The target is bacteriohemerythrin from Aneurinibacillus: MSEEITKVEFTDDLYTGIEFVDDQHRQLIDRINMLLDAIQQNDEEFIEDTVGYVLQYTLFHFKSEENVMMRSLYEEFEMHRDQHSIFIKKMFALKMEIEESGITQALVQTLKKELLEWLIMHIQVQDKKLASIEMEAHL

The starting antibody Fv: VH: QVQLVQSGAEVKKPGSSVKVSCEASGVRFRFLALSWVRQAPGQGLEWMGGISVRYGTTNYAQKFQGRVTITADGLTSTVYMELSRLRSEDTAVYFCARTPEAGRGFIGFLIIWGQGTMVTVSA VL: DIQMTQSPSSLSASVGDRVTITCRASQSIGSALNWYQQKPGKAPSLLIFSADILESGVPSRFSGSGSGTDFTLTISSLQPEDFATYYCQQYFNGPLTFGQGTKVEIK

Predicted starting complex, target first:
Amino acid sequence: MSEEITKVEFTDDLYTGIEFVDDQHRQLIDRINMLLDAIQQNDEEFIEDTVGYVLQYTLFHFKSEENVMMRSLYEEFEMHRDQHSIFIKKMFALKMEIEESGITQALVQTLKKELLEWLIMHIQVQDKKLASIEMEAHL
Amino acid sequence: QVQLVQSGAEVKKPGSSVKVSCEASGVRFRFLALSWVRQAPGQGLEWMGGISVRYGTTNYAQKFQGRVTITADGLTSTVYMELSRLRSEDTAVYFCARTPEAGRGFIGFLIIWGQGTMVTVSA
Amino acid sequence: DIQMTQSPSSLSASVGDRVTITCRASQSIGSALNWYQQKPGKAPSLLIFSADILESGVPSRFSGSGSGTDFTLTISSLQPEDFATYYCQQYFNGPLTFGQGTKVEIK
Repeated sequence: MSEEITKVEFTDDLYTGIEFVDDQHRQLIDRINMLLDAIQQNDEEFIEDTVGYVLQYTLFHFKSEENVMMRSLYEEFEMHRDQHSIFIKKMFALKMEIEESGITQALVQTLKKELLEWLIMHIQVQDKKLASIEMEAHL
Repeated sequence: QVQLVQSGAEVKKPGSSVKVSCEASGVRFRFLALSWVRQAPGQGLEWMGGISVRYGTTNYAQKFQGRVTITADGLTSTVYMELSRLRSEDTAVYFCARTPEAGRGFIGFLIIWGQGTMVTVSA
Repeated sequence: DIQMTQSPSSLSASVGDRVTITCRASQSIGSALNWYQQKPGKAPSLLIFSADILESGVPSRFSGSGSGTDFTLTISSLQPEDFATYYCQQYFNGPLTFGQGTKVEIK
């Protein structure tokens, strides 16, 4: 109730300064908002569709970030990669449950709290740190 | 529990076609996504292509483009793989394998495998 | 296409040994790598996905590591049931491609 997310905005404080990362964050936020809309409408088929879109784009986004971190020898790579691994494991477990048994109220709550809130925080905190890699070069 | 049950072994002549079936249970068929992977005797694994039932989309390895066709039948919960213009080097065990369905994309995690179908191509 | 090269092609080991199998991708794939185990006469089974995540029911003696181009599968203490062929497989881009396999044999 007091923690219900209904829409996510791409605000100025989310910019990393890495153009393709910022573009991917915009695309990911759009897909998160589609899923939030589907949940608000209580439209089971739309929820099932949009979970797939979020999963596909998140995996693509994580691969892209990991490539950047690897090429740049990013110091916190292992920690950042571990966060991606935890999310992938949880997301796949939920996706398998949907494919076999469908949507339940408990699953929807897990999806919002465990996945969507985590993705938003990950973008705001961990991905923001990538700004130090290229375009934020020190003197 | 998800199960994939494949059709039985086949012996074919060069130049002919083979159609292998993979019947799925324990999953809502419209959310099924499958890959087909083959293994020649004593050899490794080779991905041939896949299908997302929900979107009717197929993706084929370039090596098999033009020879392989993957189709789905919702009435029987069965996916088919047809390979045409068979040659002796097509002798292999053919597997279907479940992957997570992800929107209009295709995720290559092969979670559950059918038992395999031996196809022998000989004159 | 992304080429996957495994090393070694085969190895002999005793029960209790630590076994290490490597896999190299022809380009960076992040962590988009799976490992499969195949016992003779059987279908492969998913062992590890996303480089380091164990599939449900897989014993903890199995572990995966690596990212980018170089990946490792480790069996910390080889058991009799672990004699099999192991395949890496990338899912970064289509088409999906497998390593040529590593056969683990009893010494």

Every structure and outcome here is computed, so the rankings reflect prediction and not measurement.

L:S31K ranks far lower than the starting design, which remains the reference. (H: and L: mark the binder's heavy and light chains, target residues have no prefix, and each chain is numbered sequentially.) In CDR-L1, L:S31 hydrogen-bonds to E66 and R81 and rests against R81. With lysine there is no reliable placement of the binder, perhaps because a long, positive side chain is unwelcome beside R81.

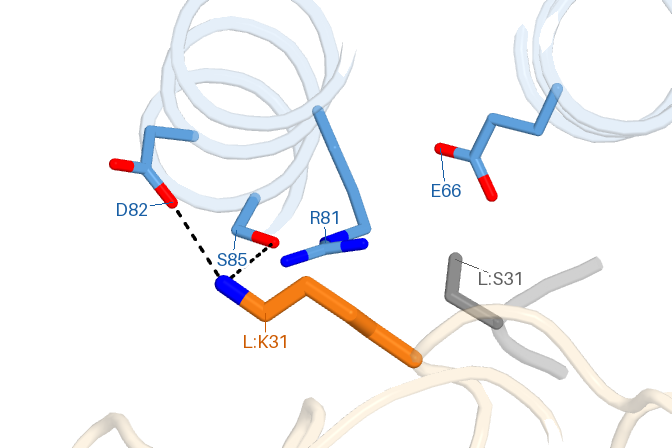
L:S31K with E66, R81, D82 and S85, showing the old side chain in gray, the new one in orange and target residues in blue. Each close-up shows one of several predicted models, with close polar atoms joined by dashes; only those that persist from model to model count as bonds in the text.

The double variant H:R54Y/L:F92I also ranks far lower. In the reference, H:R54 of CDR-H2 forms a salt bridge with D49, and L:F92 of CDR-L3 lies against K63. The replacements remove a charge from one site and an aromatic ring from the other, but the modelled complex is too uncertain to show which matters.

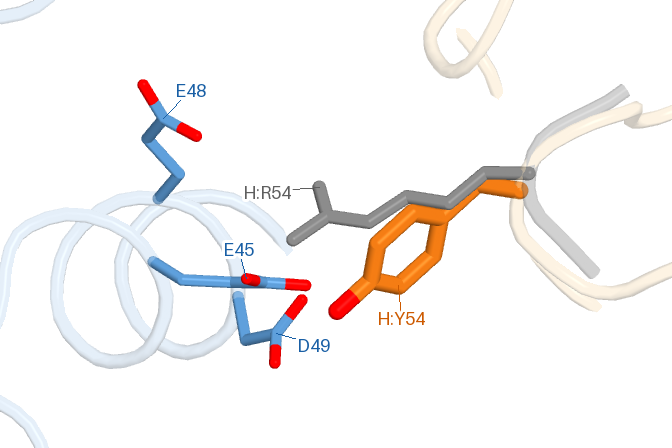
H:R54Y near E45, E48 and D49, with the variant superimposed on the reference pose.

H:F31R ranks higher and becomes the reference. The CDR-H1 phenylalanine sits against two acidic residues, E48 and E99. Arginine still touches E48 and forms salt bridges with E45, E48 and D49. Matching this negative patch seems to outweigh losses elsewhere: the hydrogen bonds from L:S31 to E66 and R81, and the salt bridge from L:D52 to R81.

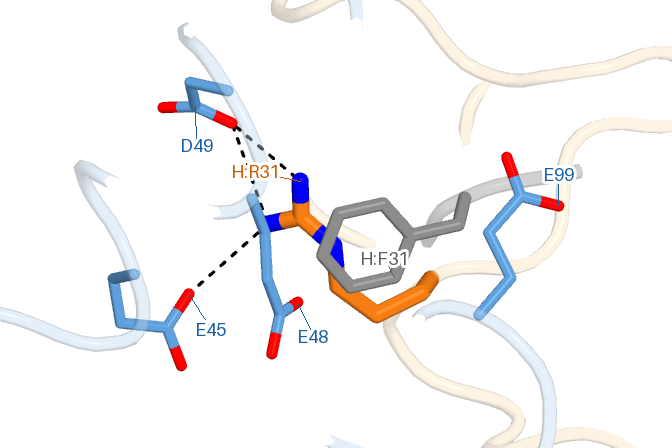
H:F31R among E45, E48, D49 and E99.

With H:R28A/H:A102L, the design ranks far lower. H:R28 in CDR-H1 pairs with E48, hydrogen-bonds to the backbone of I98 and E99, and touches G102, whereas alanine holds no stable contact. In CDR-H3, leucine adds L55 and K95 to the Q56 contact of H:A102. Losing the arginine is a plausible cause, though this variant cannot separate the two replacements.

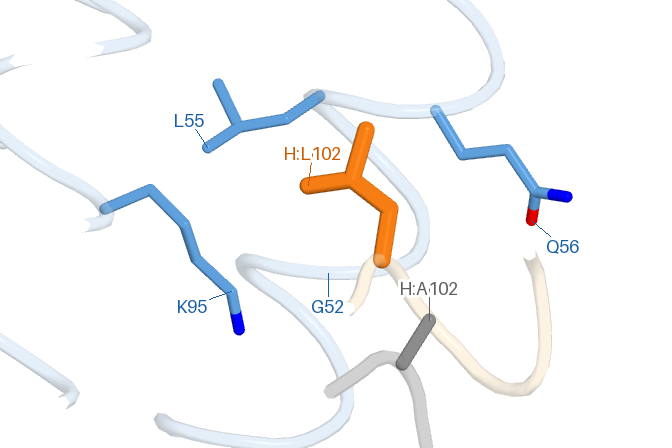
H:A102L beside G52, L55, Q56 and K95.

L:I53V ranks lower than the reference. The CDR-L2 isoleucine lies across S85, I88 and K89 on a target helix. Valine, one carbon smaller, keeps S85 and K89 but no longer reaches I88, which suggests that this hydrophobic contact is useful.

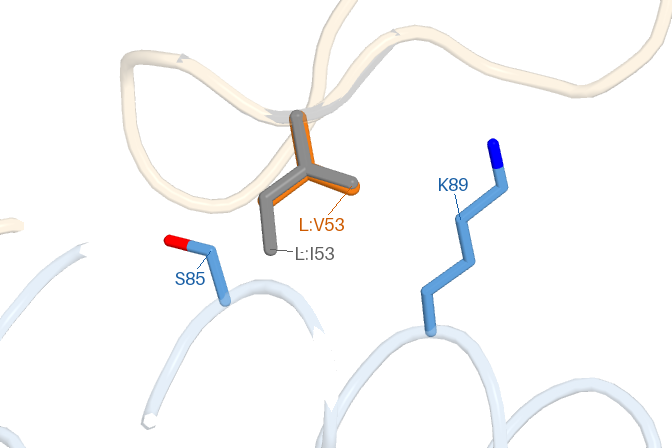
L:I53V with S85 and K89, the reference binder superimposed on the new pose.

H:R28K ranks far lower. Lysine retains the charge that pairs with E48, yet the prediction gives no dependable binding arrangement. Charge alone is apparently insufficient, and arginine's longer reach and branched hydrogen-bond donor may be what lets it engage E48 and the I98 backbone together.

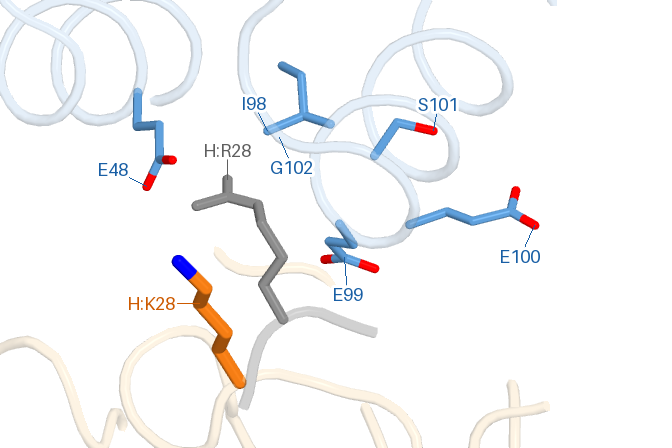
H:R28K with E48 and the stretch from I98 to G102.

H:F106A/L:S31F ranks higher, and both replacements are carried forward. H:F106 in CDR-H3 only grazes Q56, and alanine there has no lasting contact. L:S31, which in the current reference rests on K63, gives way to a ring that lies against E66, F77 and R81. Hydrogen bonds also appear between the H:G103 and G52 backbones and from L:S50 to R81. The aromatic packing could explain the gain, but removing bulk from CDR-H3 may contribute too.

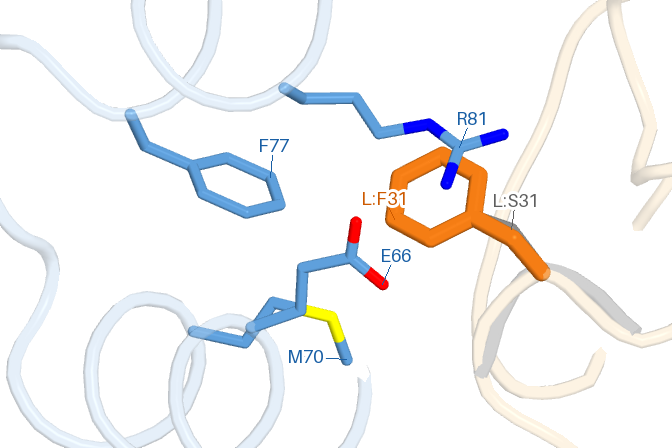
L:S31F with E66, M70, F77 and R81, the previous binder overlaid on the new pose.

Against this new reference, H:R28N ranks far lower, and the binder's position is uncertain. Asparagine can donate hydrogen bonds, but it is neutral and probably too short to span E48 and the I98 backbone as arginine does.

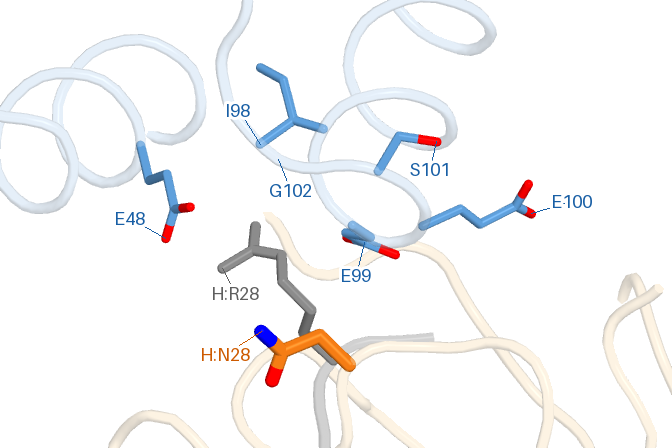
H:R28N alongside E48, I98, E99 and G102.

The L:F31E variant ranks lower. Glutamate gives up the ring's contacts with E66, F77 and R81 and touches K63 instead. Salt bridges from H:R31 to D49 and from H:E101 to K95 also disappear, although H:R28 gains one with E44. The lost packing, and perhaps repulsion from E66, may account for the drop.

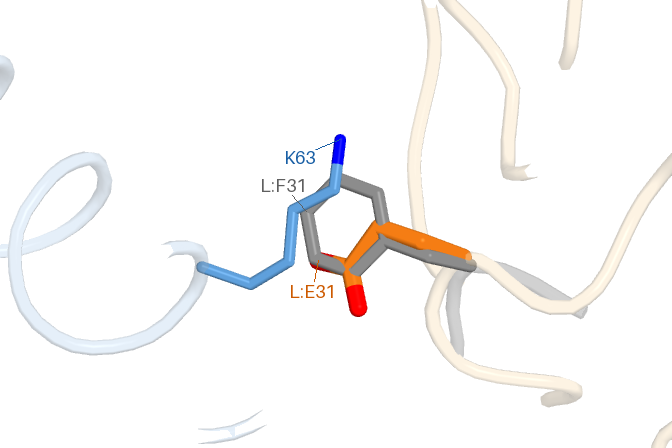
L:F31E with K63, the reference binder overlaid on the new pose.

L:F31Y also ranks lower. Tyrosine meets E66, F77 and R81 just as phenylalanine does, so the local contacts do not explain the result. Farther away, the backbone hydrogen bond between H:G103 and G52 is lost, with no clear link to the added hydroxyl.

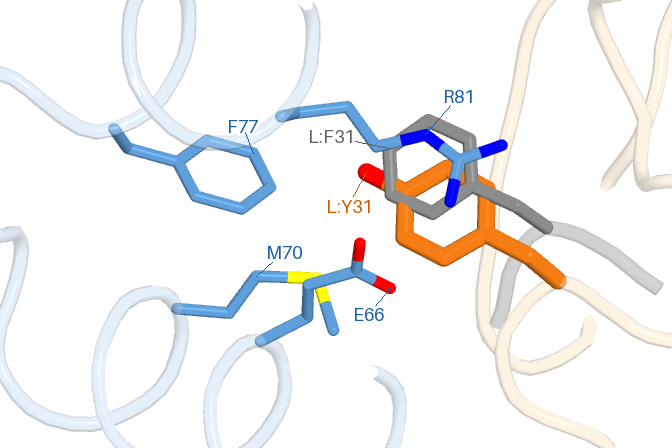
L:F31Y next to E66, M70, F77 and R81.

L:G30V ranks higher and is kept in the reference from here on. The CDR-L1 glycine has no consistent contact at this stage, while valine fits against E66, N67 and M70. A small hydrophobic side chain appears to extend the patch covered by neighboring L:F31.

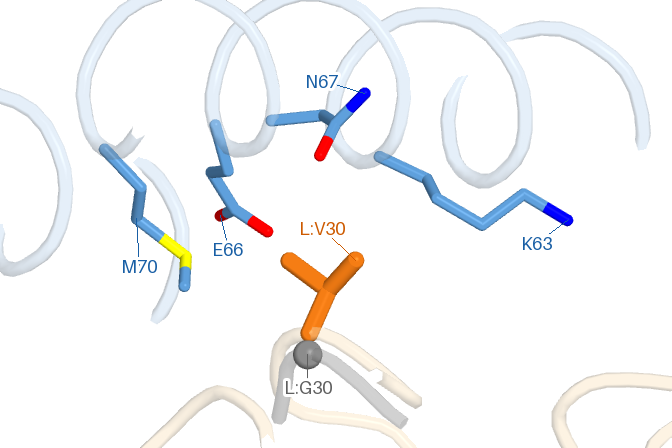
L:G30V with K63, E66, N67 and M70.

The CDR-H3 pair H:P100F/H:G105F ranks far lower. H:P100 sits on F92 and M96, and phenylalanine adds L55 and K95. H:F105 reaches Q56, where glycine has no regular partner. Meanwhile H:R31 loses its links to D49 and the E45 backbone, and H:E101 its salt bridge to K95. The extra bulk may disturb polar contacts worth more than the added packing.

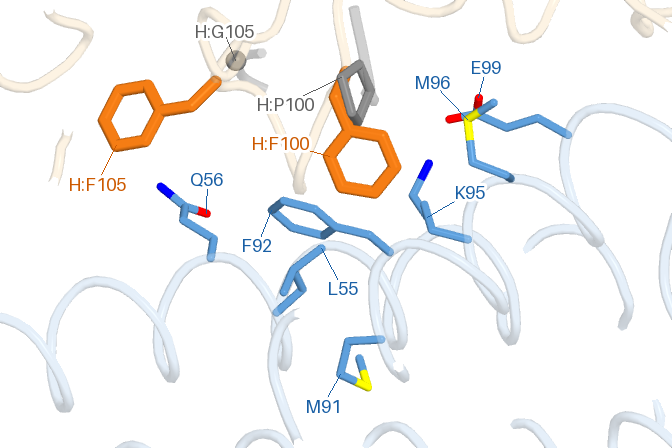
H:P100F/H:G105F with L55, Q56, F92, K95 and M96.

H:P100F/H:E101W likewise ranks far lower. Phenylalanine keeps the proline's contacts with F92 and M96 and adds K95. H:E101 forms a salt bridge with K95 and uses its backbone to hydrogen-bond to K95 and E99, but tryptophan only brushes K95. H:I107 also leaves L55. Either replacement could be responsible for the fall.

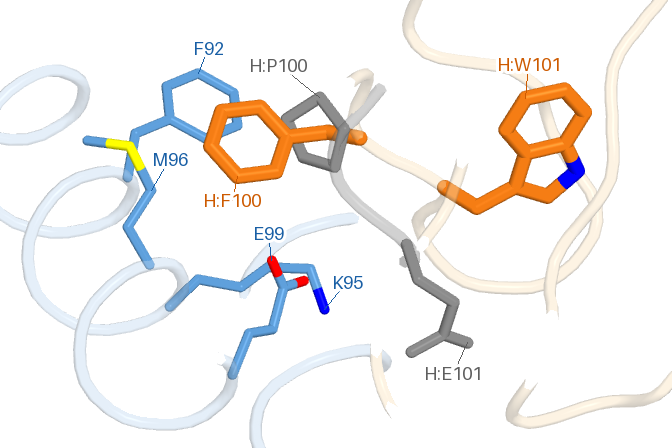
H:P100F/H:E101W near F92, K95, M96 and E99.

Combining H:R28Y/L:F31V gives a far lower rank. Tyrosine maintains none of the arginine's bonds to E48, I98 and E99. The binder shifts, and valine ends up against S85, I88 and K89, in place of the ring's E66, F77 and R81. Altering an anchor on each chain at once may be what lets it move.

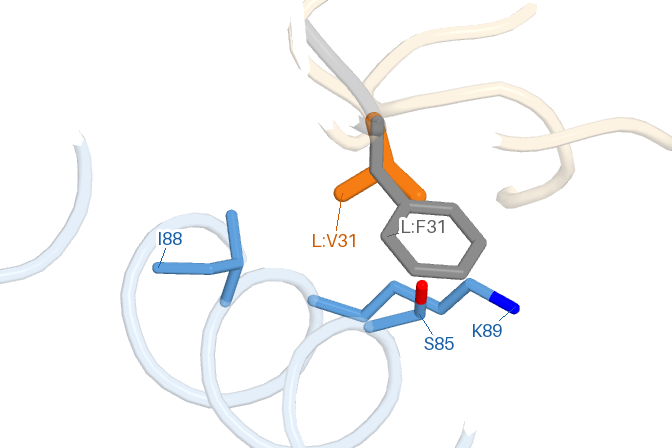
L:F31V with S85, I88 and K89, the reference binder placed onto the new pose.

On its own, H:E101W ranks far lower. Here tryptophan does lie against K95 and E99 and hydrogen-bonds to E99, but it cannot form the salt bridge with K95. H:R31 also loses its bonds to E45 and its packing against E48. Both tryptophan variants suggest that glutamate's charge or smaller size suits this site, despite the like charge of nearby E99.

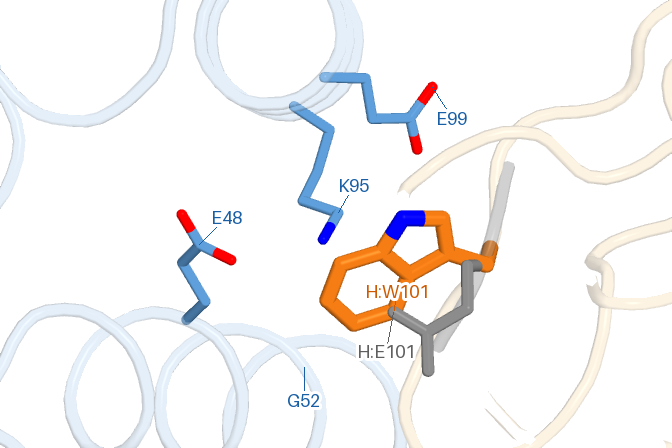
H:E101W with E48, G52, K95 and E99.

The best design overall carries H:F31R/H:F106A/L:G30V/L:S31F. It ranks far higher than the start, and its interface is predicted with confidence.

Its sequence: VH: QVQLVQSGAEVKKPGSSVKVSCEASGVRFRRLALSWVRQAPGQGLEWMGGISVRYGTTNYAQKFQGRVTITADGLTSTVYMELSRLRSEDTAVYFCARTPEAGRGAIGFLIIWGQGTMVTVSA VL: DIQMTQSPSSLSASVGDRVTITCRASQSIVFALNWYQQKPGKAPSLLIFSADILESGVPSRFSGSGSGTDFTLTISSLQPEDFATYYCQQYFNGPLTFGQGTKVEIK

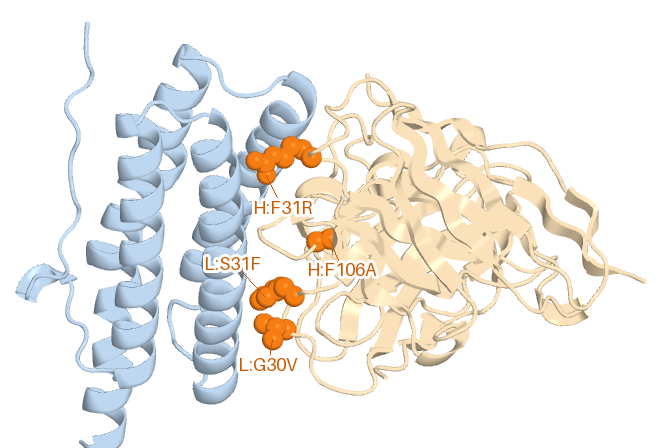
The whole final complex, with the target in pale blue, the binder in pale orange and side chains that differ from the start as orange spheres.

The predictions favor a binder that faces the acidic patch of E45, E48 and D49 with arginines. H:R31 improves on phenylalanine there, alongside H:R30 and H:R54. H:R28 links E48 to the backbone around I98, and every variant that replaces it ranks far lower, even with lysine.

In CDR-H3, the favored design keeps compact H:P100 on F92 and M96 and acidic H:E101 at K95. It also has hydrophobic contacts from H:I107, H:F109 and H:I111, and salt bridges from H:R98 to E99 and E100, though no variant tests these. H:A106 is acceptable, with its own contribution unresolved.

On the light chain, the predictions prefer hydrophobic side chains of the appropriate size: valine at L:30 against N67 and M70, phenylalanine at L:31 against F77 and R81, and isoleucine at L:53 to reach I88. They argue against lysine, glutamate or tyrosine at L:31, shortening L:53, and adding large aromatics around H:100 and H:101, where extra packing comes with lost salt bridges.